# Side-chain recognition between a minibinder and a Fido domain-containing protein

The target was a Fido domain-containing protein: MNGILGEPDGATPLDPDELEGLKFDHITTRGELDELEQANIQAGLLWLGRRRKTDILTDDFLRELHRRLFGDVWGWAGTYRLREKNIGIDPMMIGVSIRHLLGDAKFWVENTTYPPLEAAARFHHRLVQIHPFANGNGRHARIAADTYLTECFEHAPIDWENGADLTNNNERRDAYIAALRAADGHDYDPLLEFVGCGDCNNDNG

The starting binder had this sequence: SEEEDEQAIRQFYAAMERSEAHLKAKGATREERQLILLFFHRQISKMKAAGYGLSAAEQERIYQEAKAKVLASQ

Here is the predicted structure of the unmutated complex.
């Protein structure tokens, strides 16, 4: 089982709540689902690199990105969730919260508010915190932050995995989750260290 | 690069064959297995179109040709 997907949790069964909107009836384990999602994500990344460049700090772009990454696997891809989840904000607030984030992200670019890696880390964290889609938010937010870096700052993308797989248990994944939890409490220092922002730690401001 | 795109396509064909065989072993119906084959062929058509700079119409034609072969196979 693990050999097909290269992941120790590949045989883990999917919970029934996870199956809503899945386009395939015989996918029953985490590993099976991950294989389909990885293929869709790879095709979406090629679209992303070849698309006609437009303003990425828009609601339309964030939703299209999610659809391109997941839309051949999930019926809800590209649509903001309508149901409360264990993580994420009230669904009724997703639209306005996304608009506020996009406005902040534009301001950070225009005013050089933060070094590029810090701006991207904050953008990423806010997307994850909002949790706008039924699933796939982590991968979507990482790719969106990389796009923000490359197209708005002309900066190299973040090495999120640094040789490790964030979907499986390992020290890199633990650091990432801990960094996001610290950022939820307004302490961005662990996340800034995680993404490798040397300039971000030079004052307590 | 073209070599990286071709390698990714080969990996998708391999993933497709593994997934179809796995589903067959689990007792998935012919129709369920065909949906998986069509899913992978959709991804492959996207990879080919990106690698060769093809239009959306040419991408769709590649997919439809693969789909016809999948649906005709017995």
């Amino acid at each position: 089982m693990n050999g097909i997907l290269g992941e120790p949790d590949g045989a883990t069964p999917l919970d029934p709540d996870e199956l809503e909107g899945l386009k395939f009836d015989h996918i029953t384990t985490r590993g099976e689902l991950d294989e389909l999602e990885q293929a869709n994500i790879q095709a979406g990344l090629l679209w992303l690199g070849r698309r006609r460049k437009t303003d990425i700090l828009t609601d339309d772009f964030l939703r299209e990105l999610h659809r391109r990454l997941f839309g051949d696997v999930w019926g809800w891809a590209g649509t903001y969730r309508l149901r409360e989840k264990n993580i994420g904000i009230d669904p009724m607030m997703i639209g306005v919260s996304i608009r506020h984030l996009l406005g902040d992200a534009k301001f950070w670019v225009e005013n050089t508010t933060y070094p590029p890696l810090e701006a991207a880390a904050r953008f990423h964290h806010r997307l994850v915190q909002i949790h706008p889609f039924a699933n796939g938010n982590g991968r979507h937010a990482r790719i969106a932050a990389d796009t923000y870096l490359t197209e708005c700052f002309e900066h190299a993308p973040i090495d999120w995995e640094n040789g490790a797989d964030l979907t499986n248990n390992n020290e890199r994944r633990d650091a990432y989750i801990a960094a996001l939890r610290a950022a939820d409490g307004h302490d961005y220092d662990p996340l800034l260290e995680f993404v490798g922002c040397g300039d971000c730690n030079n004052d307590n401001g | 690069s073209e070599e990286e795109d071709e390698q990714a396509i080969r990996q998708f064909y391999a993933a497709m064959e593994r997934s179809e065989a796995h589903l067959k072993a689990k007792g998935a119906t012919r129709e369920e297995r065909q949906l998986i084959l069509l899913f992978f062929h959709r991804q492959i058509s996207k990879m080919k179109a990106a690698g060769y700079g093809l239009s959306a119409a040419e991408q769709e034609r590649i997919y439809q040709e693969a789909k016809a072969k999948v649906l005709a196979s017995q």

Every structure and binding outcome described here was computed, and none was measured.

## 1. Gly51 to Ile

Following mutation of Gly51 to Ile in its second helix, the binder was predicted to bind far more tightly. Glycine had only grazed target Arg50, whereas isoleucine also brushed Leu46. Elsewhere, binder Leu35 and Ile36 gained packing against target His26. The local contacts were slight for so large a gain, so replacing flexible glycine may also have steadied the helix. This candidate became the parent sequence.

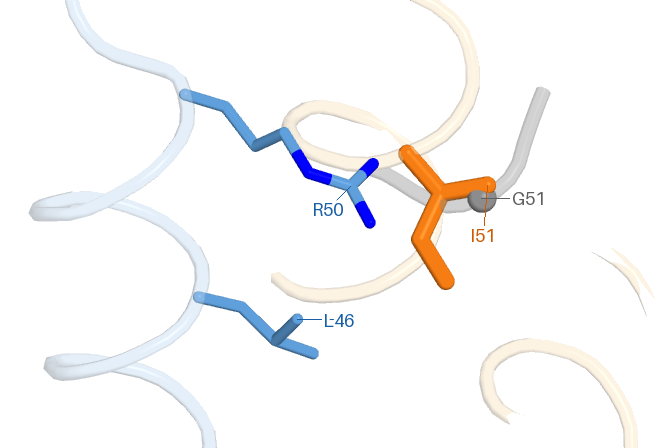
Gly51 to Ile beside target Leu46 and Arg50, with the old residue gray, the new one orange and target residues blue. The close-ups each come from a single predicted structure, whose polar contacts are dashed; some don't hold up in repeat predictions, and the text doesn't count them.

## 2. Ile51 to Asp

Taken alone, Ile51 to Asp was expected to bind far less tightly than the parent sequence. No reliable bound arrangement emerged, so its contacts could not be read. A carboxylate might have paired with target Arg50, but perhaps suited the nonpolar surface of neighboring Leu46 poorly. Isoleucine stayed.

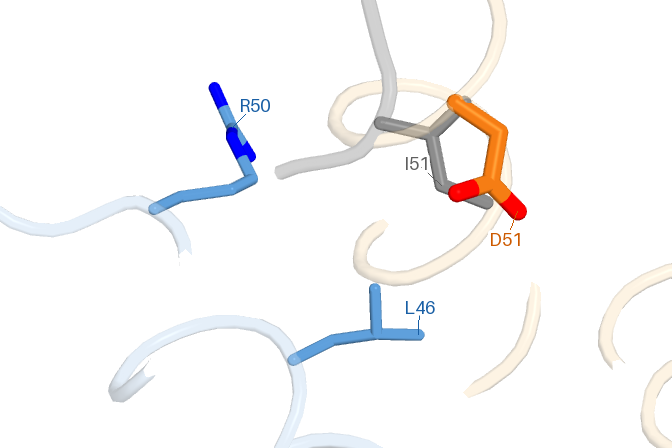
Ile51 to Asp, with target Leu46 and Arg50.

## 3. Asp5 to His

With Asp5 changed to His in the binder's first helix, predicted binding was comparable. A salt bridge to target Arg50 dwindled to a glancing contact, while binder Phe39 and Lys46 gained packing against target Asn40 and Ala43, respectively. The bridge apparently mattered little, or its loss was offset. The mutation was not kept.

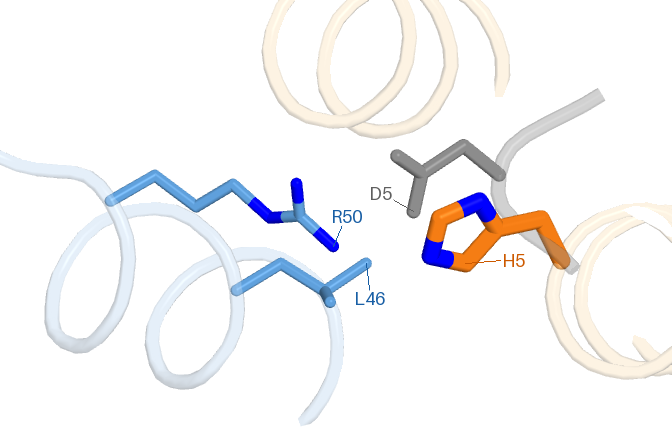
Asp5 to His, with target Leu46 and Arg50.

## 4. Lys46 to Gln

The computed verdict on Lys46 to Gln, in the binder's second helix, was greatly worsened binding. Lysine had formed a salt bridge with target Asp72; neutral glutamine scarcely reached that residue or Ala43. Binder Phe40 and Gln43 also lost their packing against target Ala39. The charge pair probably helped seat this stretch of helix, and lysine was retained.

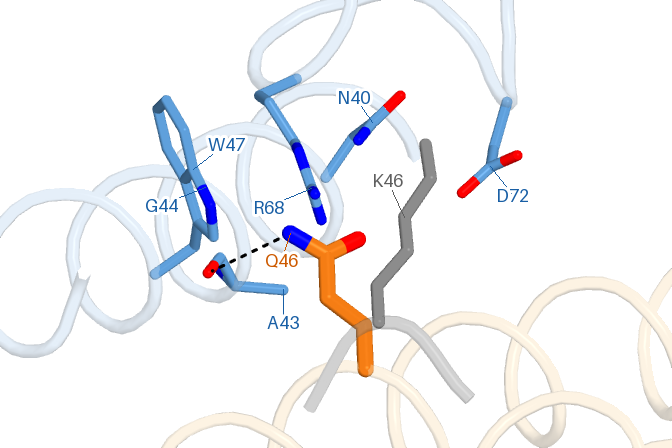
Lys46 to Gln among target residues including Asn40, Ala43 and Asp72.

## 5. Lys26 to Ala

Against the target, Lys26 to Ala in the first helix made for a far worse predicted binder. Lysine had supplied a hydrogen bond to target Thr28 and a salt bridge to target Glu32. Alanine, short and uncharged, held no lasting contact, and the backbone hydrogen bond between binder Glu32 and target His26 also disappeared. The parent sequence stood.

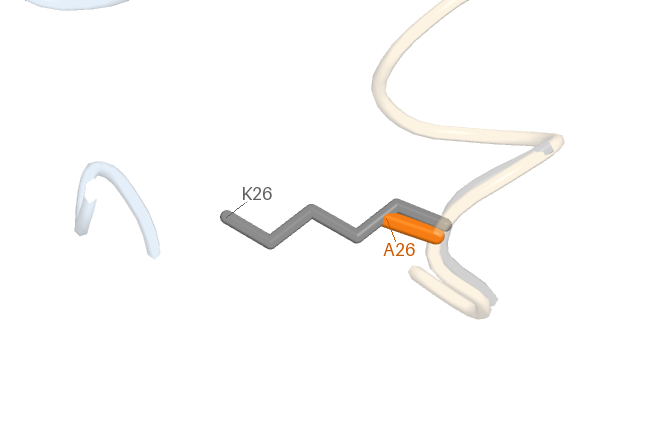
Lys26 to Ala, with the old binder superimposed on the new pose.

## 6. Lys26 to Leu

Following mutation of Lys26 to Leu, the binder was predicted to bind far less tightly. This candidate could not be placed on the target with confidence. Leucine offered more bulk than alanine, but neither had lysine's ammonium group, suggesting that target Thr28 and Glu32 called for a charged hydrogen-bond donor. Lysine remained.

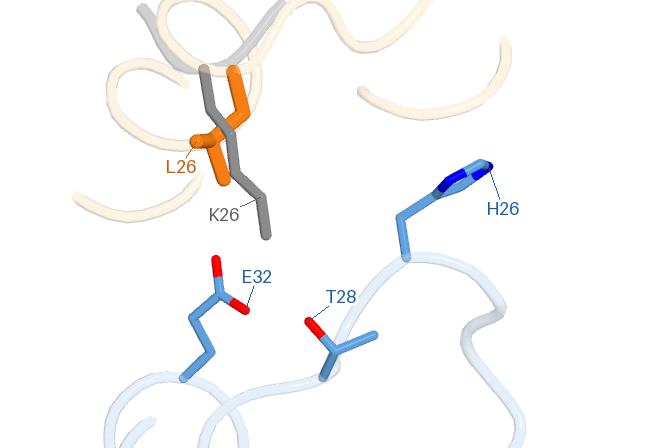
Lys26 to Leu, with target His26, Thr28 and Glu32.

## 7. Glu32 to Ala

On its own, Glu32 to Ala in the binder's second helix was expected to bind about as tightly as the parent sequence. Alanine still rested against target His26, although the backbone hydrogen bond to that histidine was lost, as was its packing with binder Leu35. The glutamate thus seemed dispensable, but the mutation was not adopted.

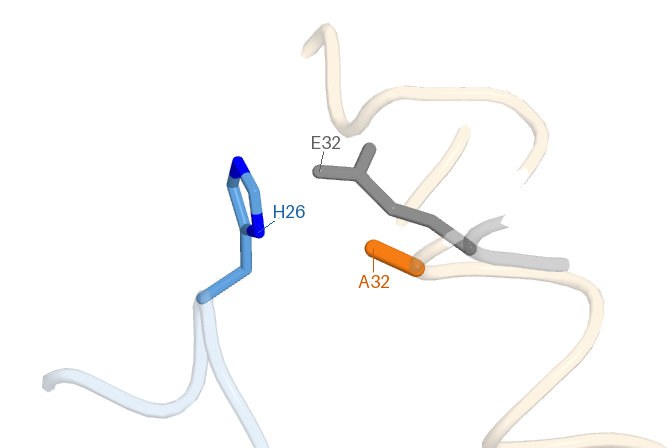
Binder Glu32 to Ala beside target His26.

## 8. Leu35 to Glu

When Leu35 was changed to Glu in the binder's second helix, modelled binding was better. Both side chains lay against target Phe24 and His26, so the contacts did not explain the gain. Glutamate can pack through its methylene groups while offering its charge to water, which may have suited this position. The candidate became the parent sequence, retaining Ile51.

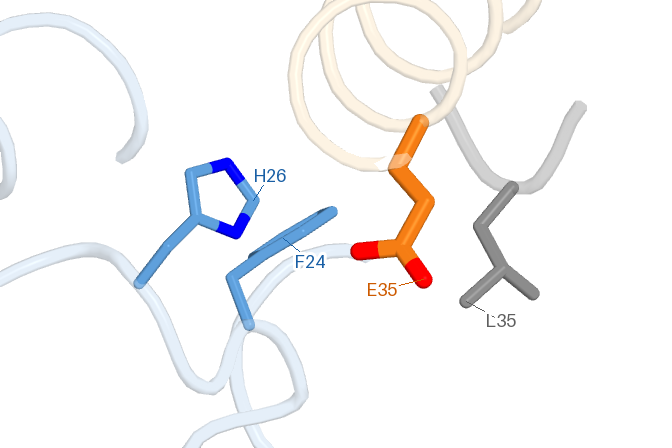
Leu35 to Glu, with target Phe24 and His26.

## 9. Ala50 to Gln

For Ala50 to Gln in the binder's second helix, the predicted verdict was worsened binding. Alanine had nestled against target Leu46 and Arg50. Glutamine kept the Leu46 contact but exchanged Arg50 for target Trp47, and a backbone hydrogen bond between binder Ile51 and target Arg50 was lost. Disengagement from that arginine plausibly caused the decline. Alanine was kept.

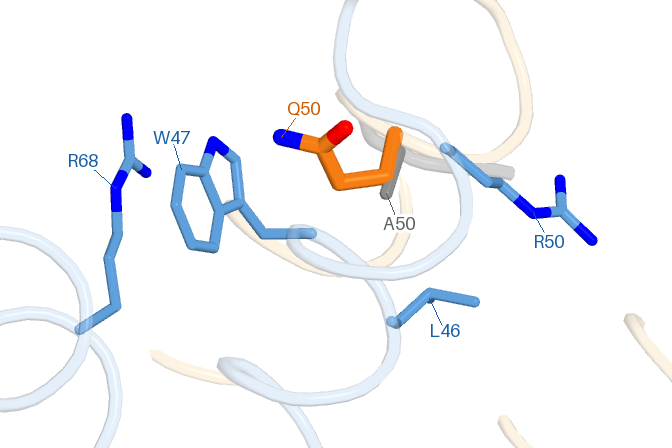
Ala50 to Gln, with target Leu46, Trp47, Arg50 and Arg68.

## 10. Ser19 to Leu

Ser19 to Leu, in the first helix, made for a binder of essentially unchanged predicted affinity. Serine had skimmed target Leu5 and Glu35, whereas leucine packed against target Leu5, Glu32 and Leu36, and binder Leu23 met target Ile27. However, binder Phe40 left target Leu36, and binder Ile51 lost its backbone bond to target Arg50. Gains and losses may have cancelled, and serine stayed.

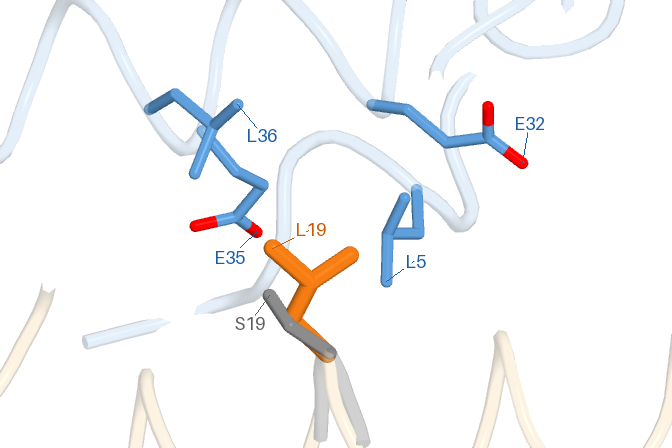
Ser19 to Leu, with target Leu5, Glu32, Glu35 and Leu36.

## 11. Ile36 to Leu

After mutation of Ile36 to Leu in its second helix, the binder was predicted to bind less tightly. Isoleucine had fitted against target Phe24, His26 and Leu36. Its isomer only grazed target Leu36, which also lost its packing with binder Phe40. Since size and hydrophobicity hardly changed, the position of the branch probably governed the fit. The candidate was set aside.

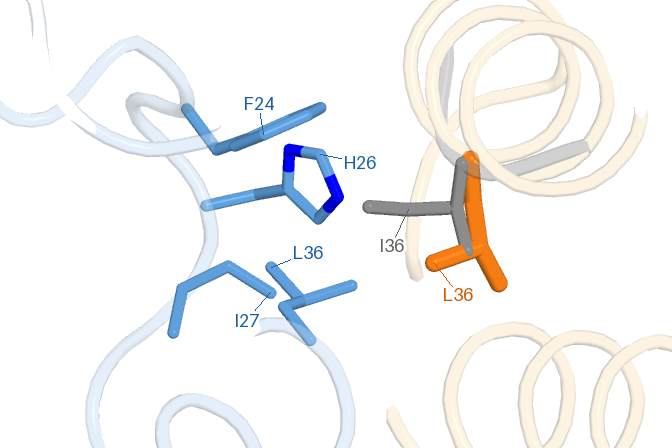
Binder Ile36 to Leu, with target Phe24, His26, Ile27 and Leu36.

## 12. Ala50 to Asp

Taken alone, Ala50 to Asp was expected to bind about as tightly as the parent sequence. Aspartate traded packing against target Leu46 for Trp47 but, unlike glutamine, stayed against target Arg50. This supported the inference that the arginine was this position's more important partner. With no clear advantage to the mutation, alanine remained.

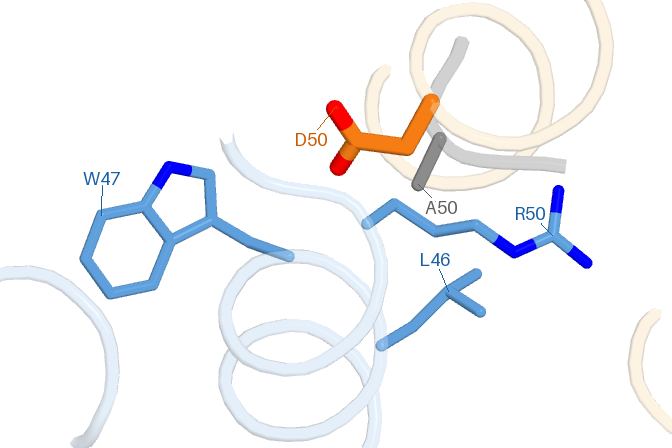
Ala50 to Asp, with target Leu46, Trp47 and Arg50.

## 13. Met47 to Trp

With Met47 changed to Trp in the binder's second helix, predicted binding was poorer. Methionine had covered target Ala43 and Leu46; tryptophan lay against Gln42 and Leu46 instead. Binder Lys46 picked up target Ala43, but binder Ala50 lost its packing with target Arg50. The rigid indole perhaps fitted between the helices less well than flexible methionine, which was retained.

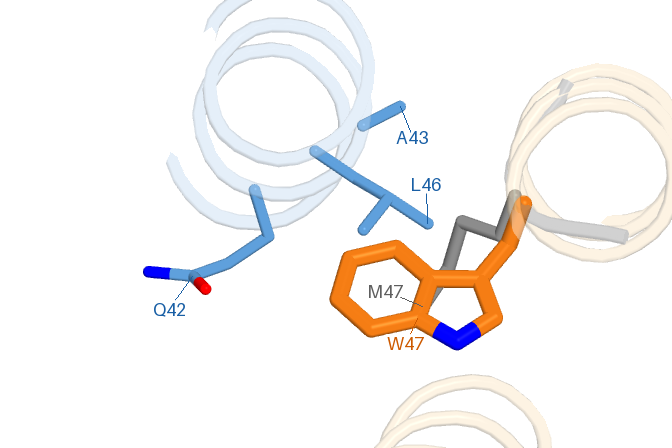
Binder Met47 to Trp, with target Gln42, Ala43 and Leu46.

## 14. Ile51 to Trp

The computed verdict on Ile51 to Trp in the binder was worsened binding. In the current parent sequence, isoleucine packed against target Leu46 and shared a backbone hydrogen bond with target Arg50. Tryptophan preserved only the bond. Together with glycine and aspartate, it pointed to a preference for a medium-sized aliphatic side chain. Isoleucine was kept.

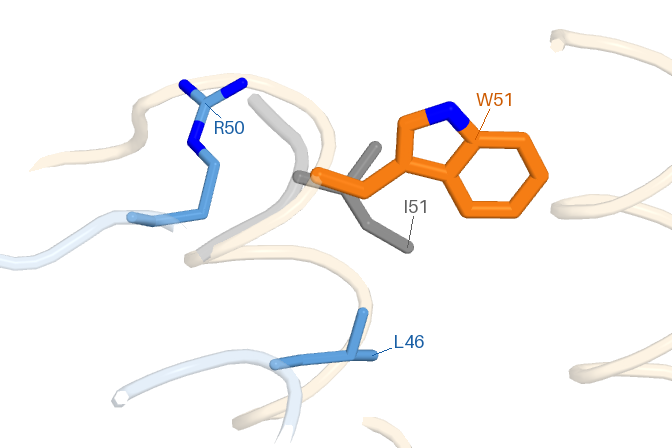
Ile51 to Trp, with target Leu46 and Arg50.

## 15. His22 to Arg

Against the target, His22 to Arg in the first helix made for a binder of similar predicted strength. Histidine had packed against target Leu5 and Glu32, hydrogen-bonding to the latter. Arginine instead formed a salt bridge with target Glu35, which gained a hydrogen bond from binder Ser19 but lost its bridge to binder Arg18. Binder Lys26 also lost its bond to target Thr28 and its packing against target Glu32. The polar network seemed rearranged without net benefit, and histidine stayed.

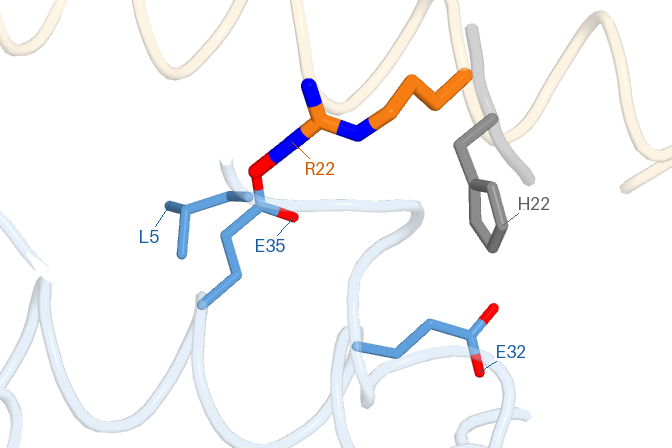
His22 to Arg, with target Leu5, Glu32 and Glu35.

## 16. Phe12 to Met

Following mutation of Phe12 to Met in its first helix, the binder was predicted to bind more tightly. Phenylalanine had leaned on target Ala39 and Gln42. Methionine kept only Ala39, and binder Gln43 lost packing against target Asp72 while remaining hydrogen-bonded to it. These losses did not explain the gain, though a flexible chain may have been easier to accommodate than a ring. The mutation was carried forward.

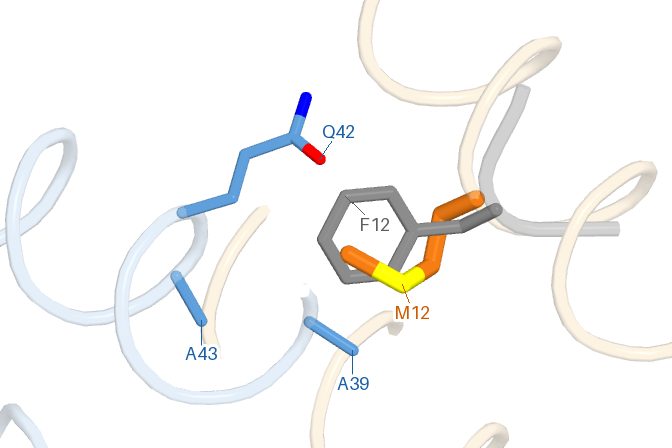
Phe12 to Met, with target Ala39, Gln42 and Ala43.

## The resulting design and the target's preferences

The best candidate overall combined Gly51 to Ile, Leu35 to Glu and Phe12 to Met, and was predicted to bind far better than the starting binder, through a confidently modelled interface.

Its sequence was: SEEEDEQAIRQMYAAMERSEAHLKAKGATREERQEILLFFHRQISKMKAAIYGLSAAEQERIYQEAKAKVLASQ

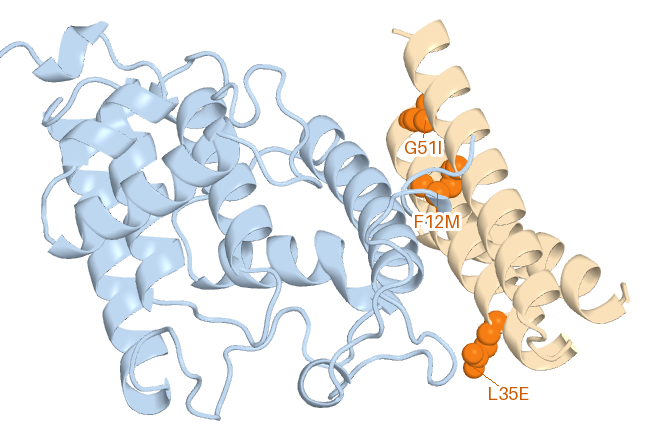
The whole final complex, with the target pale blue, the binder pale orange and side chains differing from the start as orange spheres.

The predictions favored two lysine anchors, binder Lys26 for target Thr28 and Glu32, and binder Lys46 for target Asp72. They also favored closely fitted nonpolar side chains on the binder: Ile36 against target Phe24, His26 and Leu36; Met12 against target Ala39; Met47 against target Ala43 and Leu46; and Ile51 against target Leu46. Binder Phe39, Phe40 and Gln43 engaged the target helix around Ala39 but were never varied.

Glutamate was preferred to leucine at binder position 35, and position 50 accepted alanine or aspartate, both of which stayed against target Arg50. Binder positions 5, 19, 22 and 32 each tolerated the one substitution tried. The predictions argued against neutralizing either anchor, moving the branch at position 36, and placing glutamine at 50, glycine or aspartate at 51, or bulky aromatic rings at 12, 47 or 51.